Engineer: The target is the DUF5082 domain-containing protein from Bacillus coahuilensis: MERQLKRRKYLAEAETLEQYVRQLQRSMDDFQDSAVLFQTAHRDYTPGWTGQARDAYESTISELEKSESIVHTVYEELVAEVHEEMDRLRSKAEGLR

The starting minibinder is: MKKEKLDEALRNVSDGQDKFIDILAAGIDEMPEEFKEKAKKTLAKAIEARDLAKEAIDEIKSL

This is the structural model for those sequences.
Amino acid sequence: MERQLKRRKYLAEAETLEQYVRQLQRSMDDFQDSAVLFQTAHRDYTPGWTGQARDAYESTISELEKSESIVHTVYEELVAEVHEEMDRLRSKAEGLR
Amino acid sequence: MKKEKLDEALRNVSDGQDKFIDILAAGIDEMPEEFKEKAKKTLAKAIEARDLAKEAIDEIKSL
């Protein structure tokens, strides 16, 4: 009885993490969709500025693209970490069958 | 710890979007007239996209 209660707790914890990852992925998809809309807005238009104002505009776009790349990297690392914990929990439950 | 890094990275993107919007908004009156209408449409689209991004970032932060 205690063995099977512990097994069910490990499986419940893994399920909680799976629901967390699914919600995280849905919200990140919404973020990515909004980021694509932002990219589309400025990619379809080159402003008629010259000189320092144009340089500031283009520098801001470059910094934004770098920040978006960092989001992708950090997100993938987080998802991988959650999946590793899910695997660990499911392995513990398997050992208690 | 990894989640805090994601929240920080998302905030940096939002800050960059805000900066872009500020630069574009401040510069529209100085643009040649033939570019002003397109710049205003770009600004409106960027603001809408930024607002959607902020909503998603808030949802992620709550996780």

Analyst: All the structures and binding effects discussed here are predicted rather than measured.

Engineer: The first round makes V13→W in the binder's first helix, with F35→M and R50→M in its second. Does this variant outperform the starting design?

Analyst: No, it is predicted to underperform by a wide margin. W13 keeps valine's contacts with target F31, S67 and E68 and adds A35, but the binder shifts position. M35 still lies against target G48, while M50 loses arginine's contact with target F38. Tryptophan may be too bulky here, though the replacements cannot be judged separately. The starting design remains the parent sequence.

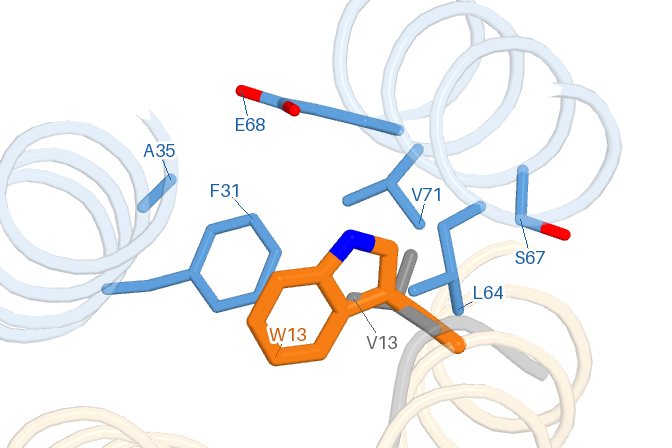
Binder V13→W, with the old side chain in gray, the new in orange, and target residues including F31, A35, S67 and E68 in blue. The close-ups each come from a single predicted structure, whose polar contacts are dashed; the text goes by what most predictions agree on, which may be fewer bonds.

Engineer: How does L63→G, at the binder's tail, compare with the parent sequence?

Analyst: It is predicted to do far worse and is dropped. Leucine rests against target Y20, Q23 and L24, and with glycine the binder cannot be placed reliably. The nonpolar side chain probably anchors this end.

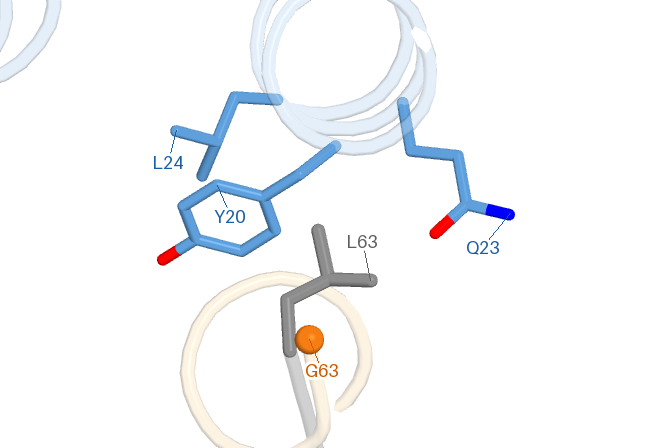
Binder L63→G beside target Y20, Q23 and L24.

Engineer: After G16→L in the first helix, does the binder hold more or less tightly?

Analyst: More tightly, by prediction. Glycine only grazes target T60 and L64, whereas leucine packs against E63 and L64. It likely fills a gap, and leucine also favors a helix more than glycine does. L16 joins the parent sequence.

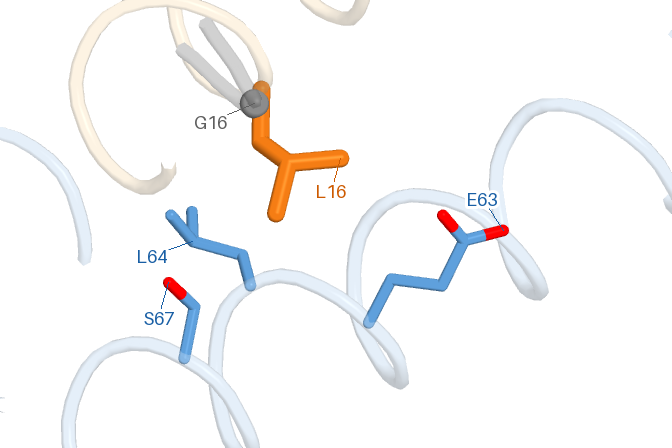
Binder G16→L beside target E63, L64 and S67.

Engineer: Does F20→Y, also in the first helix, outperform the parent sequence?

Analyst: No, its predicted binding is far worse, so F20 stays. Phenylalanine sits among target F38, H42, Y57 and I61, while the tyrosine variant finds no dependable placement. The added hydroxyl may be hard to accommodate in this version of the binder.

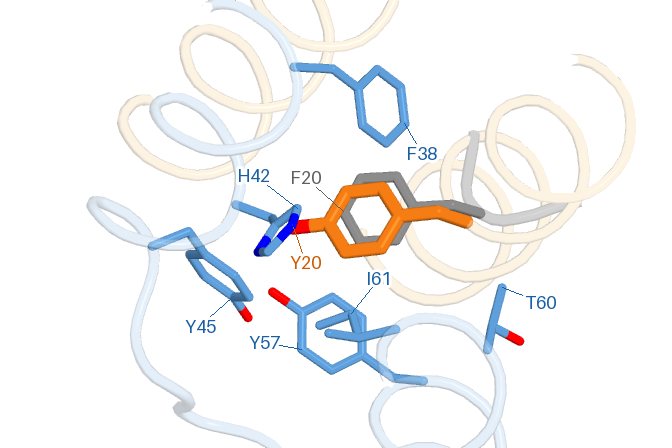
Binder F20→Y, laid onto the parent's pose, among target F38, H42, Y57 and I61.

Engineer: Evaluate A49→S, in the second helix.

Analyst: It is expected to underperform and is not kept. Serine retains alanine's packing with target L37 and F38 and adds a hydrogen bond to the F38 backbone, but binder I23 loses target W49. That bond may not repay the cost of burying a polar group among nonpolar ones.

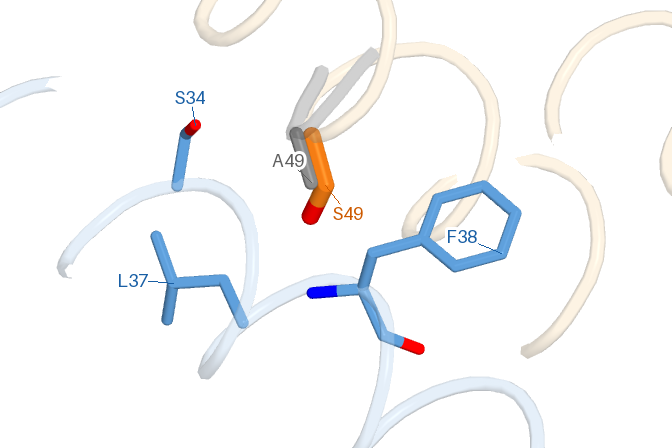
Binder A49→S beside target S34, L37 and F38.

Engineer: After D29→E in the first helix, is binding stronger or weaker?

Analyst: Apparently neither; predicted binding looks unchanged. Neither acidic side chain makes lasting contact with the target, which probably explains why length matters little. D29 stays.

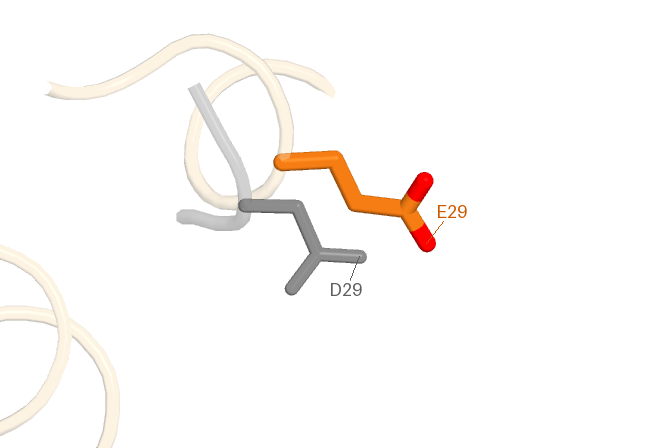
Binder D29→E, with no target residue near enough to be drawn.

Engineer: Does pairing L24→F in the first helix with E59→R in the second outperform the parent sequence?

Analyst: Yes, it is predicted to. Binder L24 touches target W49, and phenylalanine extends that to Y45 and Y57. Binder E59 hydrogen-bonds to target S27 but sits near the negatively charged D30, with which arginine forms a salt bridge. Elsewhere, binder E30 bonds to target W49, binder I60 reaches target L24, binder T42 trades target Y45 for H42, and binder I23 loses target W49. Relieved repulsion and broader aromatic packing could each help. Both replacements carry forward.

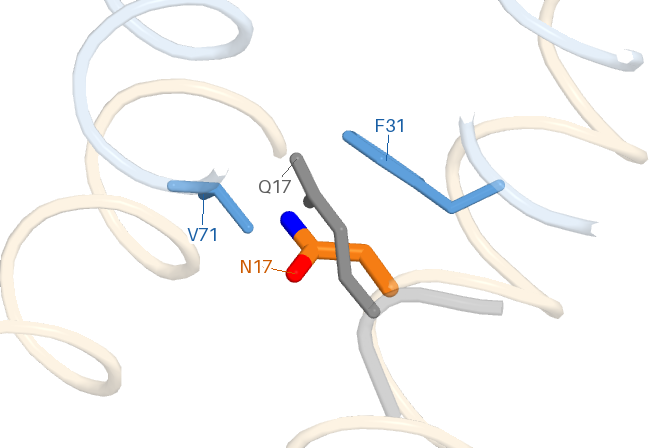
Binder L24→F beside target Y45, W49 and Y57.

Engineer: Evaluate Q17→N, in the first helix, a round that comes before that pair and starts from the parent sequence carrying only G16→L.

Analyst: It is predicted to underperform badly and is discarded. Glutamine lies against target F38 and L64, whereas asparagine only brushes F31 and V71. The binder moves, its L24 losing target W49 and its K38 and A39 losing target Y45. Both side chains are amides, so glutamine's reach probably matters. The following round starts from the design with L16, F24 and R59.

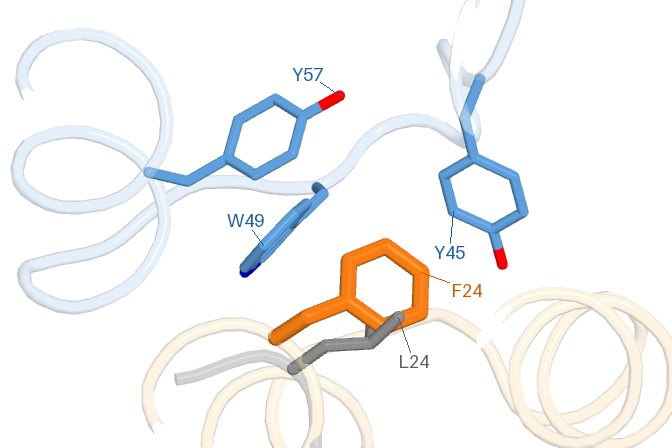
Binder L24→F with the surrounding target residues Y45, W49 and Y57.

Engineer: After F20→Y and F24→L in the first helix and F35→E in the second, is binding tighter or looser?

Analyst: Tighter, by prediction, and this becomes the parent sequence. Binder Y20 keeps the ring's contacts with target F38, H42, Y57 and I61 and hydrogen-bonds to Y57. Binder L24 holds target Y45 and W49 but gives up Y57. E35 loses phenylalanine's packing with target P47 and its backbone bond to Y45. Binder I23 regains target W49, binder E30 releases it, and binder T42 returns to target Y45.

Tyrosine alone fares badly in the earlier round, and that variant differs from this one only at binder positions 35 and 59. Its effect therefore seems to depend on context, in a way the contacts do not explain.

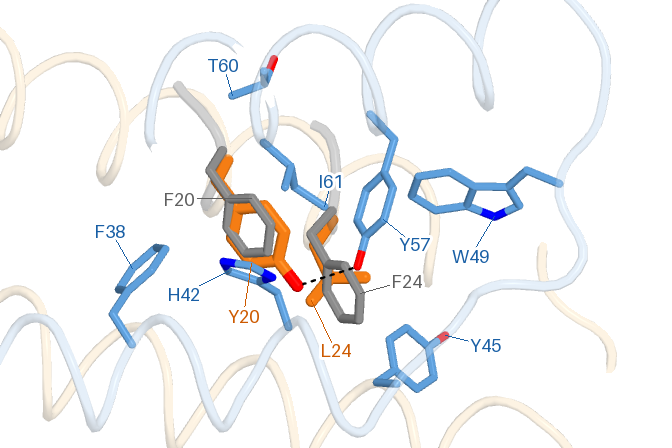
Binder F20→Y and F24→L among target F38, H42, Y45, W49 and Y57.

Engineer: Does L10→Y in the first helix, with A56→K in the second, outperform the parent sequence?

Analyst: No, it is predicted to underperform, and neither is kept. Y10 meets target M28, F31 and V71, as leucine does. K56 keeps alanine's contact with target D30 but loses F31. Binder A53 also loses target F31, and the salt bridge from binder R59 disappears, although binder K5 gains one with target E77. Either larger side chain might crowd the region around target F31.

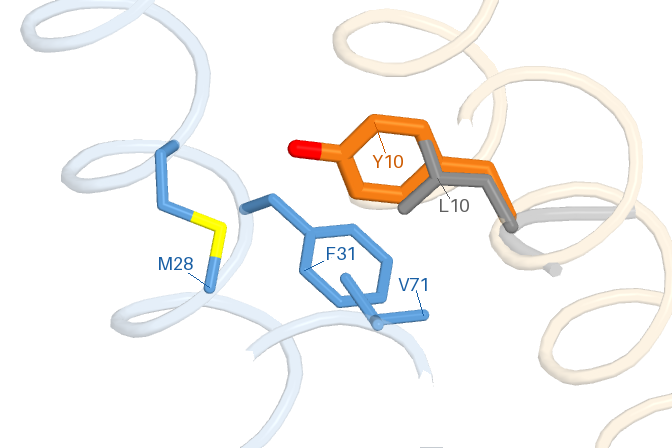
Binder L10→Y beside target M28, F31 and V71.

Engineer: How does A9→G, in the first helix, affect the binder?

Analyst: It is expected to match the parent sequence, which keeps A9. Alanine's packing against target V71 fades to a light touch on S67 and V71, and the hydrogen bond to target S67 passes from binder V13 to N12. The methyl group seems to contribute little.

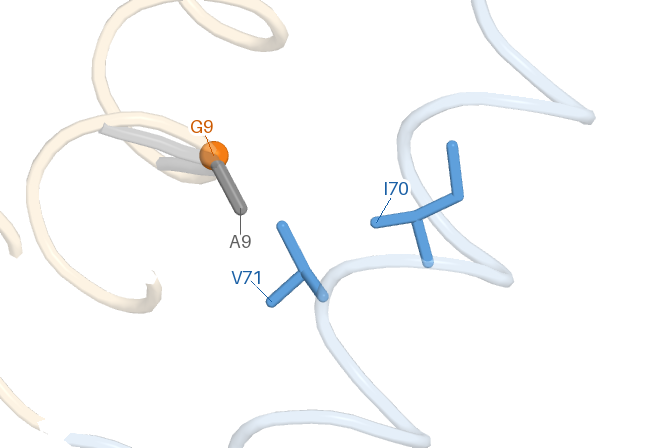
Binder A9→G beside target I70 and V71.

Engineer: After A46→L, L52→A and R59→K, all in the second helix, is binding stronger or weaker?

Analyst: Neither, as modelled, so the parent sequence stands. L46 adds target A41 to alanine's contact with F38, binder position 52 remains peripheral, and K59 preserves the salt bridge to target D30. Binder Y20 gains a bond to target H42, while binder L10 and R50 lose target M28 and F38, respectively. Either positive side chain may serve at 59.

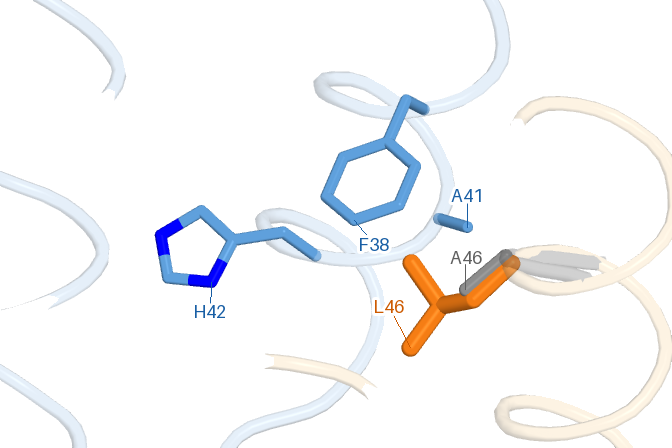
Binder A46→L beside target F38, A41 and H42.

Engineer: Does Q17→V in the first helix, with A49→I and R59→W in the second, outperform the parent sequence?

Analyst: No, predicted binding is far worse, and all are dropped. V17 keeps target L64 but loses F38, I49 trades target L37 for S34 while keeping F38, and W59 forfeits the salt bridge and merely skims target S27. Binder I21 also loses target F38. Shorter reach, crowding and lost charge are all plausible causes.

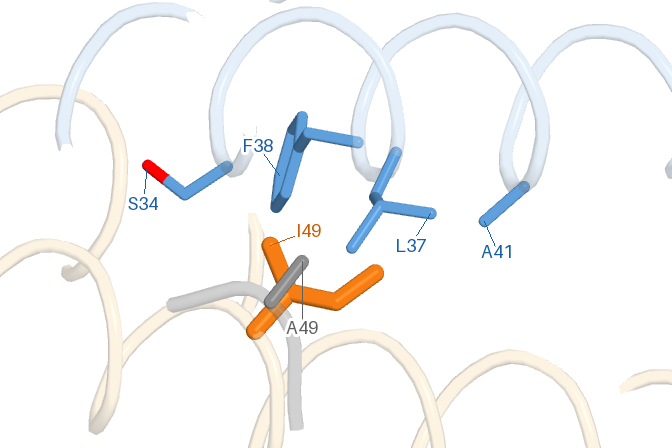
Binder A49→I beside target S34, L37, F38 and A41.

Engineer: Evaluate A46→P, in the second helix.

Analyst: It is expected to underperform, so A46 stays. Proline keeps target F38 and adds A41, but binder M31 loses target W49 and binder K38 loses target Y45. Proline lacks the backbone hydrogen that helical bonding uses, so it may distort the helix.

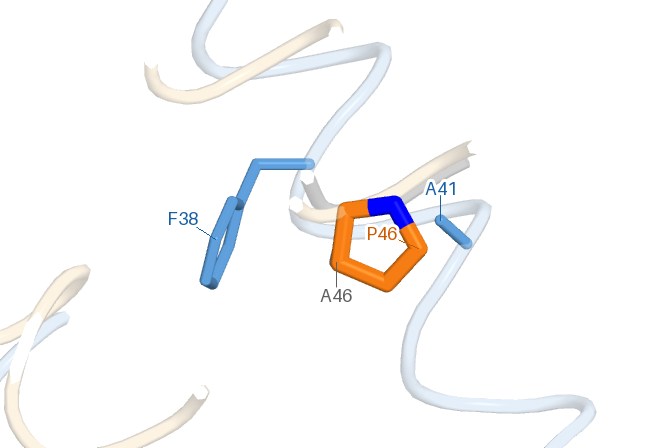
Binder A46→P beside target F38 and A41.

Engineer: After I23→A in the first helix and I57→M in the second, does the binder hold more or less tightly?

Analyst: Less tightly, by prediction, and neither carries forward. A23 retains target A56 and Y57 but loses W49, while M57 only grazes target F31, where isoleucine packs. Thinner nonpolar packing at either site could be responsible.

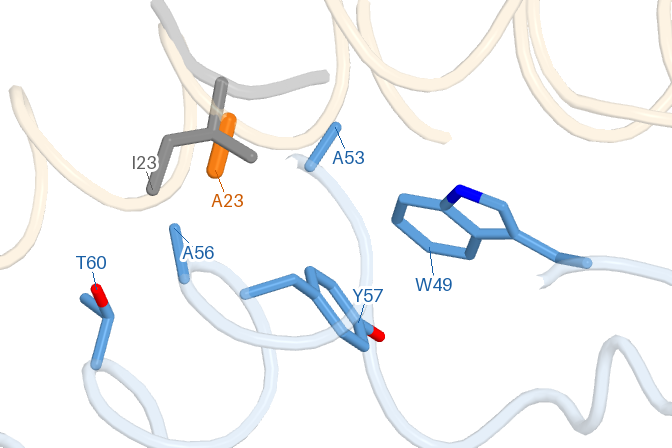
Binder I23→A beside target W49, A56 and Y57.

Engineer: Does Y20→Q in the binder's first helix, with K38→N in its second, outperform the parent sequence?

Analyst: No, they are predicted to perform alike, so nothing changes. Q20 keeps target F38, H42 and Y57, exchanges I61 for T60, and bonds to the Y57 backbone. N38 loses target Y45 and just reaches D44. A salt bridge from binder K19 to target E63 and a bond from binder E30 to target W49 may offset the losses. A ring at 20 seems dispensable in this setting.

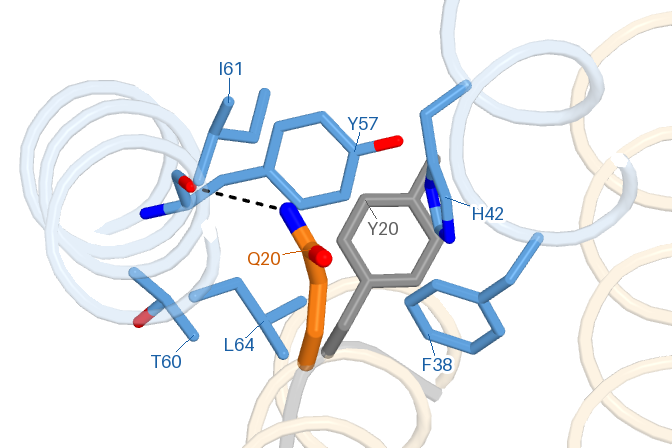
Binder Y20→Q among target F38, H42, Y57, T60 and I61.

Engineer: How does K45→E, in the second helix, compare?

Analyst: It is expected to match the parent sequence, and K45 stays. Both side chains scarcely meet target A41, so the reversed charge probably lies too far out to matter.

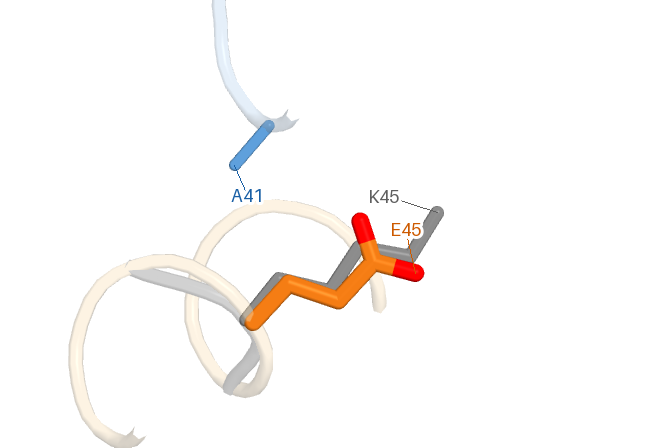
Binder K45→E beside target A41.

Engineer: After L6→V and I23→A in the first helix and A46→I in the second, is binding stronger or weaker?

Analyst: Predicted binding looks unchanged, and the parent sequence stands. V6 keeps target V74 and swaps Y75 for L78, A23 again loses target W49, and I46 adds target A41 to F38. Binder I21 loses target F38, while binder Y20 bonds to target H42. Gains and losses may cancel.

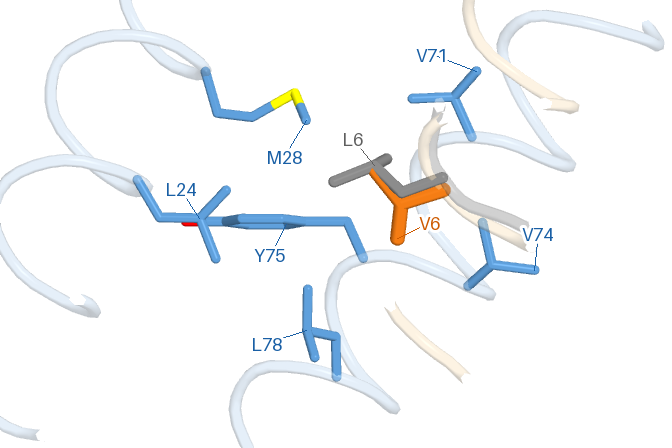
Binder L6→V beside target V74, Y75 and L78.

Engineer: Which design is best overall?

Analyst: The one carrying G16→L, F20→Y, F35→E and E59→R: MKKEKLDEALRNVSDLQDKYIDILAAGIDEMPEEEKEKAKKTLAKAIEARDLAKEAIDRIKSL

It is predicted to bind far better than the start, with a confidently modelled interface.

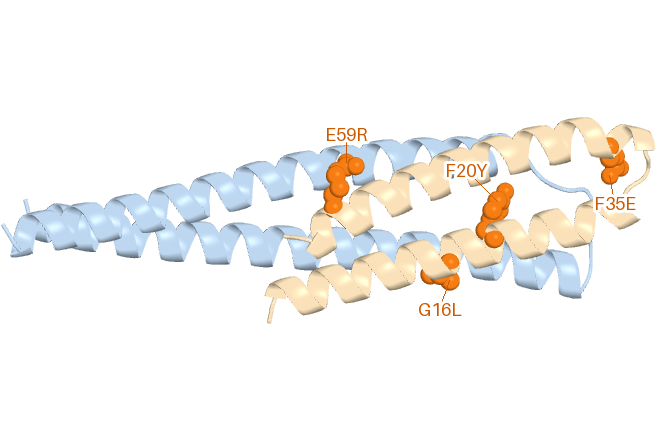
The final complex, with the target pale blue, the binder pale orange and the changed side chains as orange spheres.

Engineer: What does this target want from a binder?

Analyst: The predictions favor two helices presenting a long, mostly nonpolar face. Binder L10, V13, A53, A56 and I57 surround target F31, and binder Q17, I21, A46 and A49 surround target F38. Binder I23, L24 and M31 cover target W49, while binder L63 appears to anchor the opposite end.

On the binder, they favor leucine at 16, glutamine's reach at 17 and a small nonpolar residue at 49. Combined replacements also suggest a positive charge at 59, facing target D30. Position 20 suits a side chain spanning target F38, H42 and Y57, with tyrosine's value depending on context. They disfavor glycine at 63, shortening 17, serine at 49, proline at 46 and, less certainly, added bulk around target F31.